The target is a fibronectin-binding protein from Rhodobacterales.

Target sequence: MTHPFPTRREVLGSLLAAAVFAGAAAAQSISGSYRAEGRNPDGSTYSGTVQINDNGGVVEMNWQVGAQAYAGTGTRNGDVVWVDWGDTYPVVYVRMPSGELHGTWSNGRALERLIP

Starting antibody Fv, with its heavy chain (HC) and light chain (LC) each numbered sequentially: VH: QVQLQESGPGLVKPSETLSLTCTVSGYSSLVQVFWNWIRQPFGKGLEWMGYILLSTFTEFNPSLKNRVTISRDTSKNQFSLKLSSVTAADTAVYYCAREDRREKKYYWGQGTTVTVSS VL: DIQMTQSPSSLSASVGDRVTITCRASQDVDGYLNWYQQKPGKAPKLLIYYADSLQSGVPSRFSGSGSGTDYTFTISSLQPEDIATYFCQQDYGTPYTFGGGTKLEIK

Predicted starting complex, target first:
Amino acid sequence: MTHPFPTRREVLGSLLAAAVFAGAAAAQSISGSYRAEGRNPDGSTYSGTVQINDNGGVVEMNWQVGAQAYAGTGTRNGDVVWVDWGDTYPVVYVRMPSGELHGTWSNGRALERLIP
Amino acid sequence: QVQLQESGPGLVKPSETLSLTCTVSGYSSLVQVFWNWIRQPFGKGLEWMGYILLSTFTEFNPSLKNRVTISRDTSKNQFSLKLSSVTAADTAVYYCAREDRREKKYYWGQGTTVTVSS
Amino acid sequence: DIQMTQSPSSLSASVGDRVTITCRASQDVDGYLNWYQQKPGKAPKLLIYYADSLQSGVPSRFSGSGSGTDYTFTISSLQPEDIATYFCQQDYGTPYTFGGGTKLEIK
Repeated sequence: MTHPFPTRREVLGSLLAAAVFAGAAAAQSISGSYRAEGRNPDGSTYSGTVQINDNGGVVEMNWQVGAQAYAGTGTRNGDVVWVDWGDTYPVVYVRMPSGELHGTWSNGRALERLIP
Repeated sequence: QVQLQESGPGLVKPSETLSLTCTVSGYSSLVQVFWNWIRQPFGKGLEWMGYILLSTFTEFNPSLKNRVTISRDTSKNQFSLKLSSVTAADTAVYYCAREDRREKKYYWGQGTTVTVSS
Repeated sequence: DIQMTQSPSSLSASVGDRVTITCRASQDVDGYLNWYQQKPGKAPKLLIYYADSLQSGVPSRFSGSGSGTDYTFTISSLQPEDIATYFCQQDYGTPYTFGGGTKLEIK
């Protein structure tokens, strides 16, 4: 379970204002509630919900899967999200154009999709 | 070893806001930790007030949710409770507690008494 | 909310007796049931978690059992230092809820 995406844009109008547009791409947040759909390393599937707080690329996550709750902290750099949830291996997500986060955990042996 | 200590005013006037701080020492950096507030009116049972997970994810007892705020700055060894619009019914011993679901470890503060009286 | 009904509310027993306290949840809590000891003027101390697991440093005379809605706490041979109030608590779901407590005294 890990991190996603953004970027940027804009350049704006012909301003000298390098500072004027410098924040736009970096500000894209992934905060929100997501439905989670995933696959464990053994191939079995799971579903749940995830809350994400993205404060300027500093990410906190709260998973609810069945009766179990999990927490993770990490970072977003562009469209890539890296999350430490207390395991040896992080969760890594990529933000898709749809706004979904698609990721892997358990050293790439498991999958998870977060749907806004 | 993890230790927790509650602090704040012991006397609060009716209709005011009760404000407490829990100071944590010996803290480990595990992410799977829930930071709880629990209270116990004298001679009565325990009532869970709520918790905060990390710095933003909160759950509150529905009976108190409109009056309860719990906050935590992850850069500090502290988390806090605010309870608004207090009455005499809010007179109790207040405990903070660290709930580590991964290691199955539960640490409680020593408790602080808050009296609501004019 | 999940209500926890604990019985008895008070209990007197002699040193060496087997003591049993019960806790009933208003719905299945799937073993997410803890037992605490509280002495006067002190914070609760966790003894048993997840229905039957003994917390580190807790004497083996304390034990728990049960499943579903019905849970039992046992002291196999009561000691003088076991005078306290005992509470069950579910952490299956929020709000966490506690039993009303059992005040244990020595005859």

All structures and binding changes described here are computed predictions, and none has been confirmed by measurement.

Trial 1. I only have budget for variants that improve binding. Does LC D91N qualify?

Prediction: It doesn't; computed binding is flat. LC D91, in CDR-L3, has no lasting contact with the target, and neither does N91. The replacement removes a negative charge while keeping nearly the same shape, and that charge appears to matter little here. The starting design remains the running best.

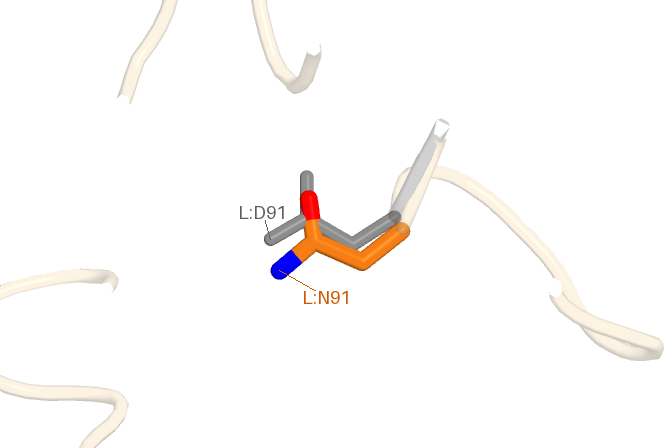
LC D91N, with the old side chain gray and the new one orange; target residues, blue in these close-ups, are too distant to be drawn here. In every panel, a dashed line is a polar contact in that particular model; the text goes by what most predictions agree on, which may be fewer bonds.

Trial 2. I'm deciding whether to order the HC F57L variant. Does it bind the target better or worse than the running best?

Prediction: Much worse; modelled binding drops sharply. HC F57, in CDR-H2, lies across target Q51, I52, E60, M61 and N62. With leucine there, the binder can no longer be placed reliably on the target. Leucine is still hydrophobic but is smaller and not flat, so this stretch of strands probably needs the broad face of a ring. F57 stays.

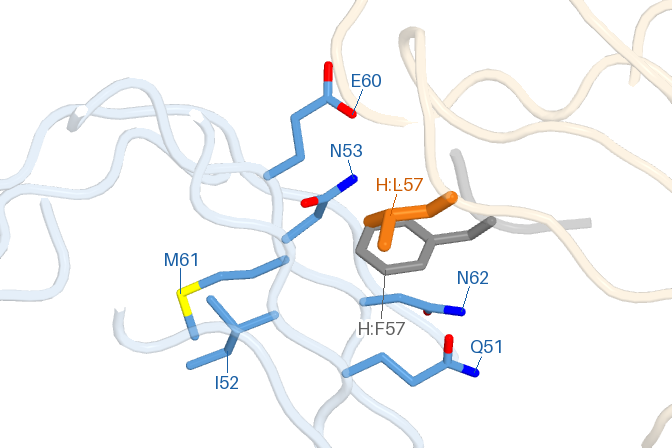
HC F57L beside target Q51, I52, N53, E60, M61 and N62.

Trial 3. Choose one label for LC Y32K: beneficial, detrimental, or neutral.

Prediction: Detrimental to computed binding. LC Y32, in CDR-L1, forms a hydrogen bond with target Q68, whereas K32 only grazes A67 and Q68. Elsewhere, HC F57 picks up target N53, but HC T56 loses it, HC Q32 loses its packing against A71, and HC S55 loses a backbone hydrogen bond to E60. A flexible, charged side chain may be a poor substitute for the ring at this uncharged spot. The replacement is dropped.

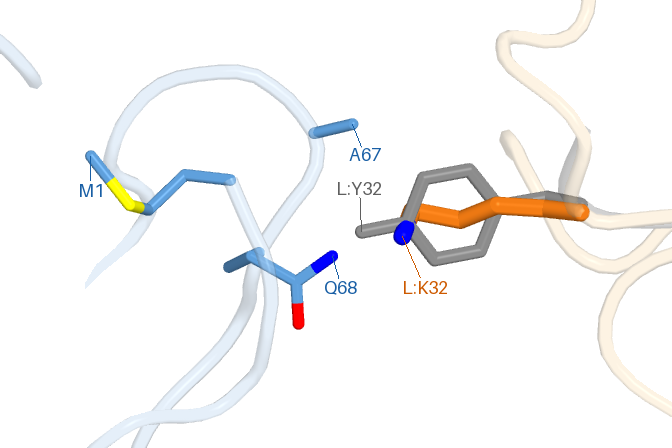
LC Y32K with target A67 and Q68.

Trial 4. What consequence does HC L54Y have for binding to the target?

Prediction: Binding is expected to become much weaker. HC L54, in CDR-H2, nestles against target E60, A71 and T73. The tyrosine variant yields no dependable model of the complex, so its contacts cannot be read. A plausible explanation is that a long, rigid ring does not fit where leucine does. L54 is retained.

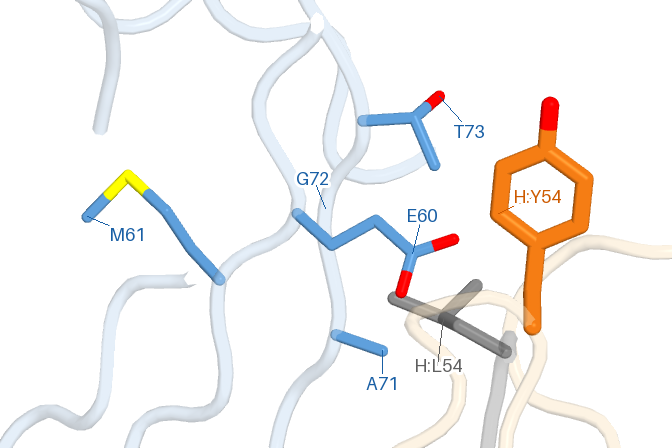
HC L54Y, overlaid on the earlier pose, with target E60, A71 and T73.

Trial 5. With budget only for improvements, should I pay for HC L54K together with HC F57L?

Prediction: No; computed binding goes down steeply. The pair alters both hydrophobic CDR-H2 side chains that flank target E60, and no convincing pose emerges. Lysine could in principle pair with that glutamate, but there is no sign of a rescue. Because F57L is already very damaging alone, this trial says little about K54 itself. Neither replacement is kept.

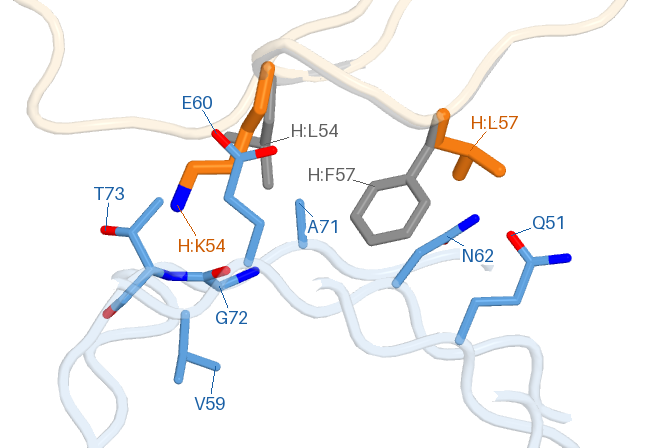
HC L54K and HC F57L, overlaid on the earlier pose, with target Q51, E60, N62, A71 and T73.

Trial 6. Before I order LC Y32F, does it bind better or worse than the running best?

Prediction: Neither; modelled binding is about the same. Removing the hydroxyl removes the hydrogen bond to target Q68, and F32 merely brushes A67. That bond therefore seems dispensable. Since phenylalanine is tolerated and lysine is not, the position probably prefers an uncharged aromatic side chain. The running best keeps LC Y32.

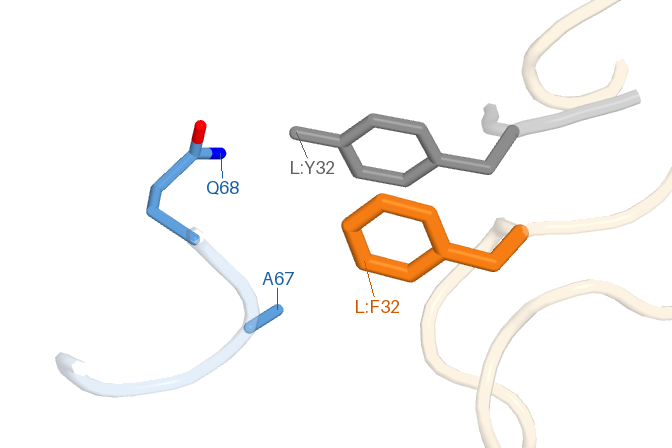
LC Y32F with target A67 and Q68.

Trial 7. Is the combination of HC L54I and HC F57A beneficial, detrimental, or neutral?

Prediction: Strongly detrimental to computed binding. The binder finds no settled position on the target. Alanine removes the ring that covers target Q51 and E60 through N62, while isoleucine moves the branch point of the side chain beside A71 and T73. Losing the ring is the likelier cause, given F57L, but the two effects are not separated. Both are discarded.

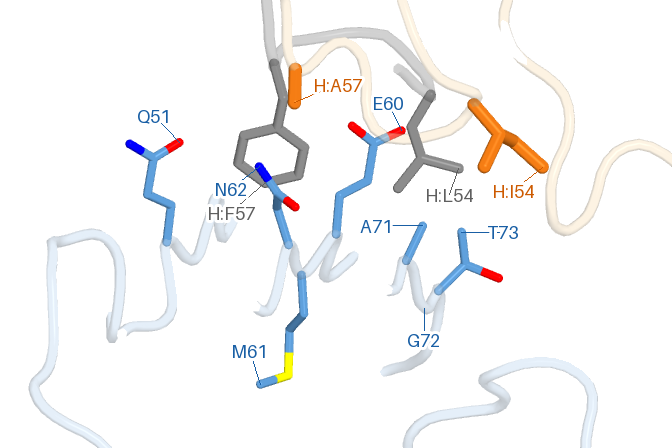
HC L54I and HC F57A, overlaid on the earlier pose, with target Q51, E60, N62, A71 and T73.

Trial 8. What does HC E59K do to binding?

Prediction: Modelled binding becomes stronger. HC E59, in CDR-H2, has no stable target contact, and K59 just reaches Q64. HC F57 takes over the packing against target N53 from HC T56, which also loses its hydrogen bond to E60. These contacts hardly explain a gain. Reversing a negative charge may help in a loop that binds around the acidic E60, although no salt bridge appears. HC E59K joins the running best.

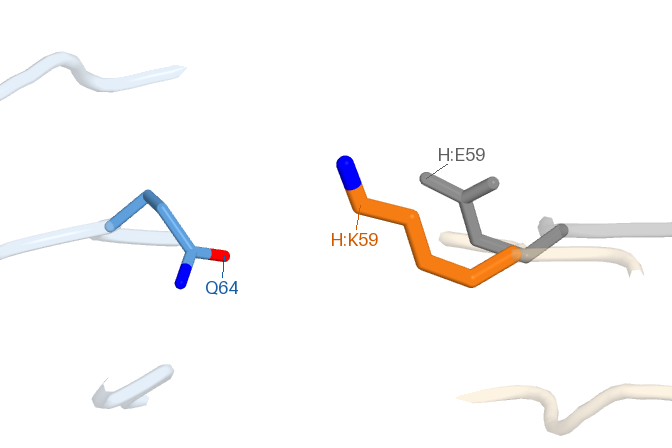
HC E59K with target Q64.

Trial 9. My budget covers only variants that bind better. Does HC F57Y with LC Y92I qualify?

Prediction: It doesn't; computed binding falls a long way. In the running best, HC F57 covers target Q51, N53, E60, M61 and N62, and LC Y92, in CDR-L3, rests against the loop residue A67. The variant has no trustworthy pose. The added hydroxyl may crowd the first site, or the loss of a ring may weaken the second. Neither replacement is carried forward.

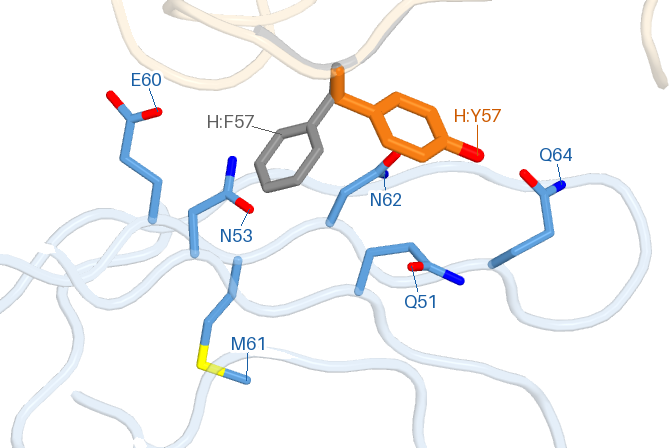
HC F57Y, overlaid on the earlier pose, with target Q51, N53, E60, M61 and N62.

Trial 10. I'm considering an order for HC V31N. Does it bind better or worse than the running best?

Prediction: Worse; modelled binding drops. HC V31, in CDR-H1, sits against target A71, G72 and W85. N31 keeps A71 and makes a hydrogen bond to the backbone of D84, but lets go of G72 and W85. The pose shifts, and HC T56 gains packing against N53 and hydrogen bonds to E60. The new polar contacts apparently do not make up for the lost nonpolar fit against the tryptophan. V31 stays.

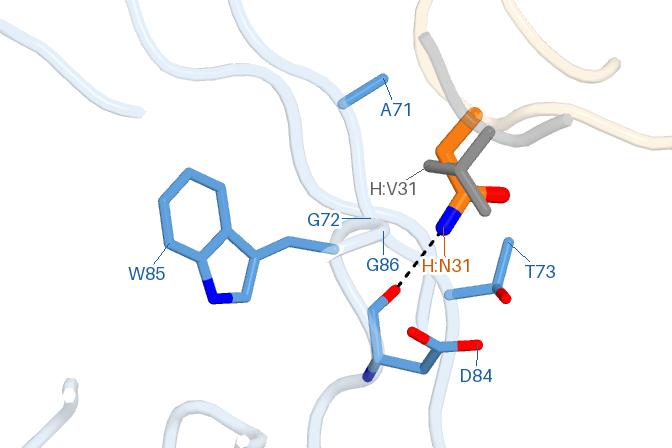
HC V31N with target A71, G72, D84 and W85.

Trial 11. Which label fits HC Q32Y: beneficial, detrimental, or neutral?

Prediction: Beneficial to computed binding. HC Q32, in CDR-H1, lies against target Y70 and A71 and forms hydrogen bonds with the backbone of A71 and W85. Y32 holds no steady contact at all, so the local changes do not account for the result. The benefit may arise elsewhere, as HC K59 now makes a hydrogen bond to target Q64 and LC Y92 meets Q68. The running best now carries HC E59K and HC Q32Y.

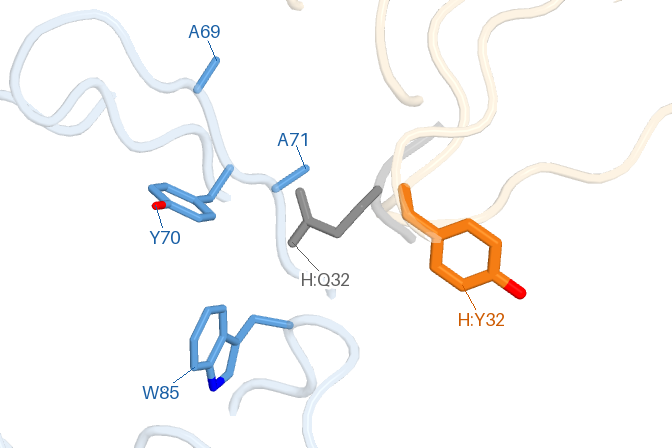
HC Q32Y with target Y70, A71 and W85.

Trial 12. What consequence does HC F57Y combined with LC G93Q have for binding?

Prediction: Binding is expected to become much weaker, and the complex cannot be modelled with confidence. HC F57 again gains a hydroxyl at its site around target N62. LC G93, in CDR-L3, only skims A67, and glutamine adds bulk there while restricting the backbone. Two large losses with different partners cast suspicion on F57Y, though it is not tested alone. The running best is unchanged.

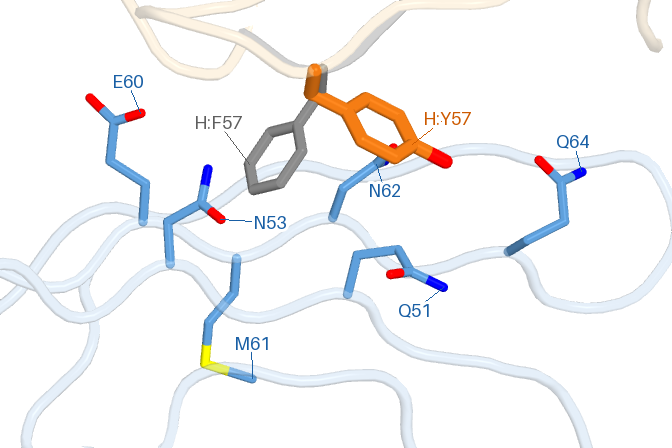
HC F57Y, overlaid on the earlier pose, with target Q51, N53, E60, M61 and N62.

Trial 13. I can fund only variants that improve binding. Does HC Y32Q with HC W35E qualify?

Prediction: It qualifies; computed binding goes up. The restored HC Q32 lies against target Y70 and makes hydrogen bonds to the backbone of A71, one of them through its own backbone. HC position 35, in CDR-H1, has no steady target contact as either tryptophan or glutamate. HC R102, in CDR-H3, gains a salt bridge with target D84, and LC Y32 settles against Q68. HC V31 gains D84 but leaves A71 and G72, and HC L54 leaves T73.

The two replacements arrive together, but the result differs from the trial 8 design only by W35E and ranks above it by way of trial 11. That suggests an indirect benefit from W35E, perhaps through the seating of nearby loops. This variant becomes the running best.

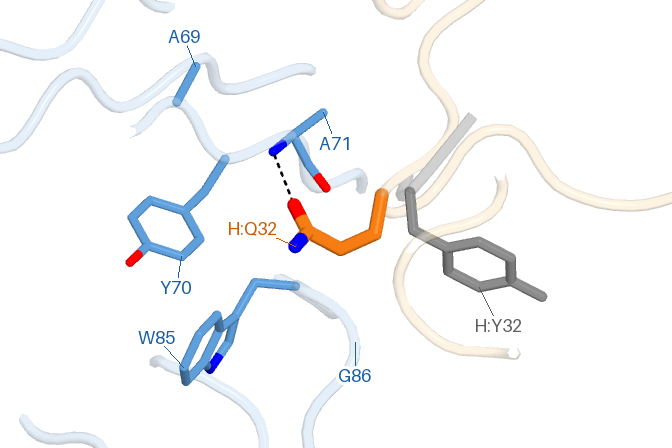
HC Y32Q with target Y70, A71 and W85.

Trial 14. If I order HC F34Y, will it bind better or worse than the running best?

Prediction: Far worse; modelled binding drops heavily. HC F34, in CDR-H1, presses on target A69, and Y34 instead forms a hydrogen bond with that residue's backbone. HC Q32 loses both hydrogen bonds to A71 while gaining one to the backbone of W85. HC V31 loses T73, and HC L54 gains G72 and T73. Making room for the hydroxyl seems to disturb the hold of CDR-H1 on the target strand. F34 is retained.

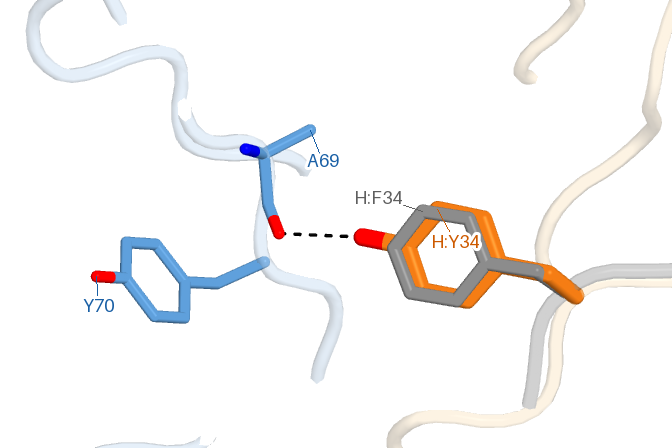
HC F34Y with target A69 and Y70.

Trial 15. Choose a label for HC L30T: beneficial, detrimental, or neutral.

Prediction: Strongly detrimental to computed binding. HC L30, in CDR-H1, makes only glancing contact with target A71, and T30 makes none that lasts. HC Q32 gains packing against A71 and a hydrogen bond to the W85 backbone, and HC L54 regains T73. However, the backbone-to-backbone bond between HC Q32 and A71 disappears, as does the backbone hydrogen bond from HC S55 to E60. Leucine may support the shape of the binding loops, a job that the smaller, polar threonine would do poorly. L30 stays.

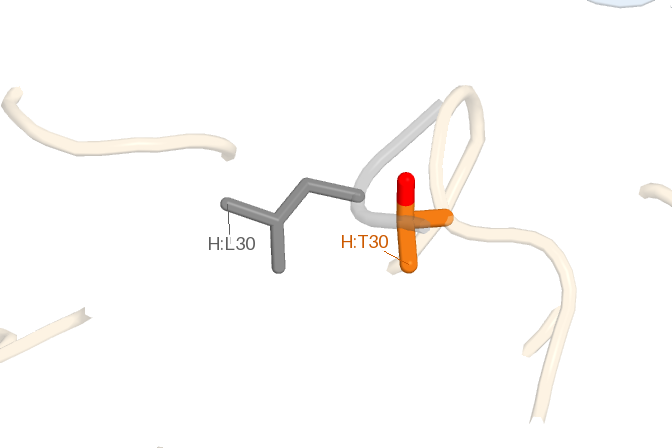
HC L30T, with no target residue near enough to be drawn.

The best design overall comes from trial 13. It differs from the start by HC W35E and HC E59K and is predicted to bind far better, with a confidently modelled interface.

Final sequence: VH: QVQLQESGPGLVKPSETLSLTCTVSGYSSLVQVFENWIRQPFGKGLEWMGYILLSTFTKFNPSLKNRVTISRDTSKNQFSLKLSSVTAADTAVYYCAREDRREKKYYWGQGTTVTVSS VL: DIQMTQSPSSLSASVGDRVTITCRASQDVDGYLNWYQQKPGKAPKLLIYYADSLQSGVPSRFSGSGSGTDYTFTISSLQPEDIATYFCQQDYGTPYTFGGGTKLEIK

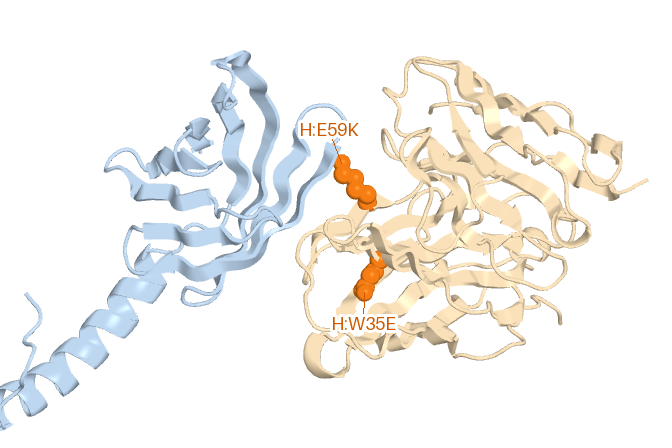
The whole final complex, with the target pale blue, the binder pale orange and the side chains that differ from the start as orange spheres.

The predictions favor a binder that covers the target's strands with closely fitted hydrophobic side chains, mostly from the heavy chain. They favor phenylalanine at HC 57 over target Q51, N53 and E60 through N62, leucine at HC 54 against E60 and A71, phenylalanine at HC 34 on A69, and valine at HC 31 beside W85. Leucine at HC 30 is preferred despite its slight contact, as is an aromatic ring at LC 32 near Q68.

Polar contacts complete the modelled interface: HC Q32 with the backbone of target A71, HC S55 with E60, HC T56 with N53, HC R102 with D84, and LC Y92 with Q68. HC 32 can also take tyrosine. The retained gains, lysine at HC 59 and glutamate at HC 35, lie outside the main contacts, so such neighboring positions are worth exploring.

The predictions argue against shrinking HC F57, enlarging HC L54 to tyrosine, adding a hydroxyl to HC F34 or probably HC F57, making HC 30 or 31 polar, and placing lysine at LC 32. On this target, a new hydrogen bond does not appear to repay the loss of a good hydrophobic fit.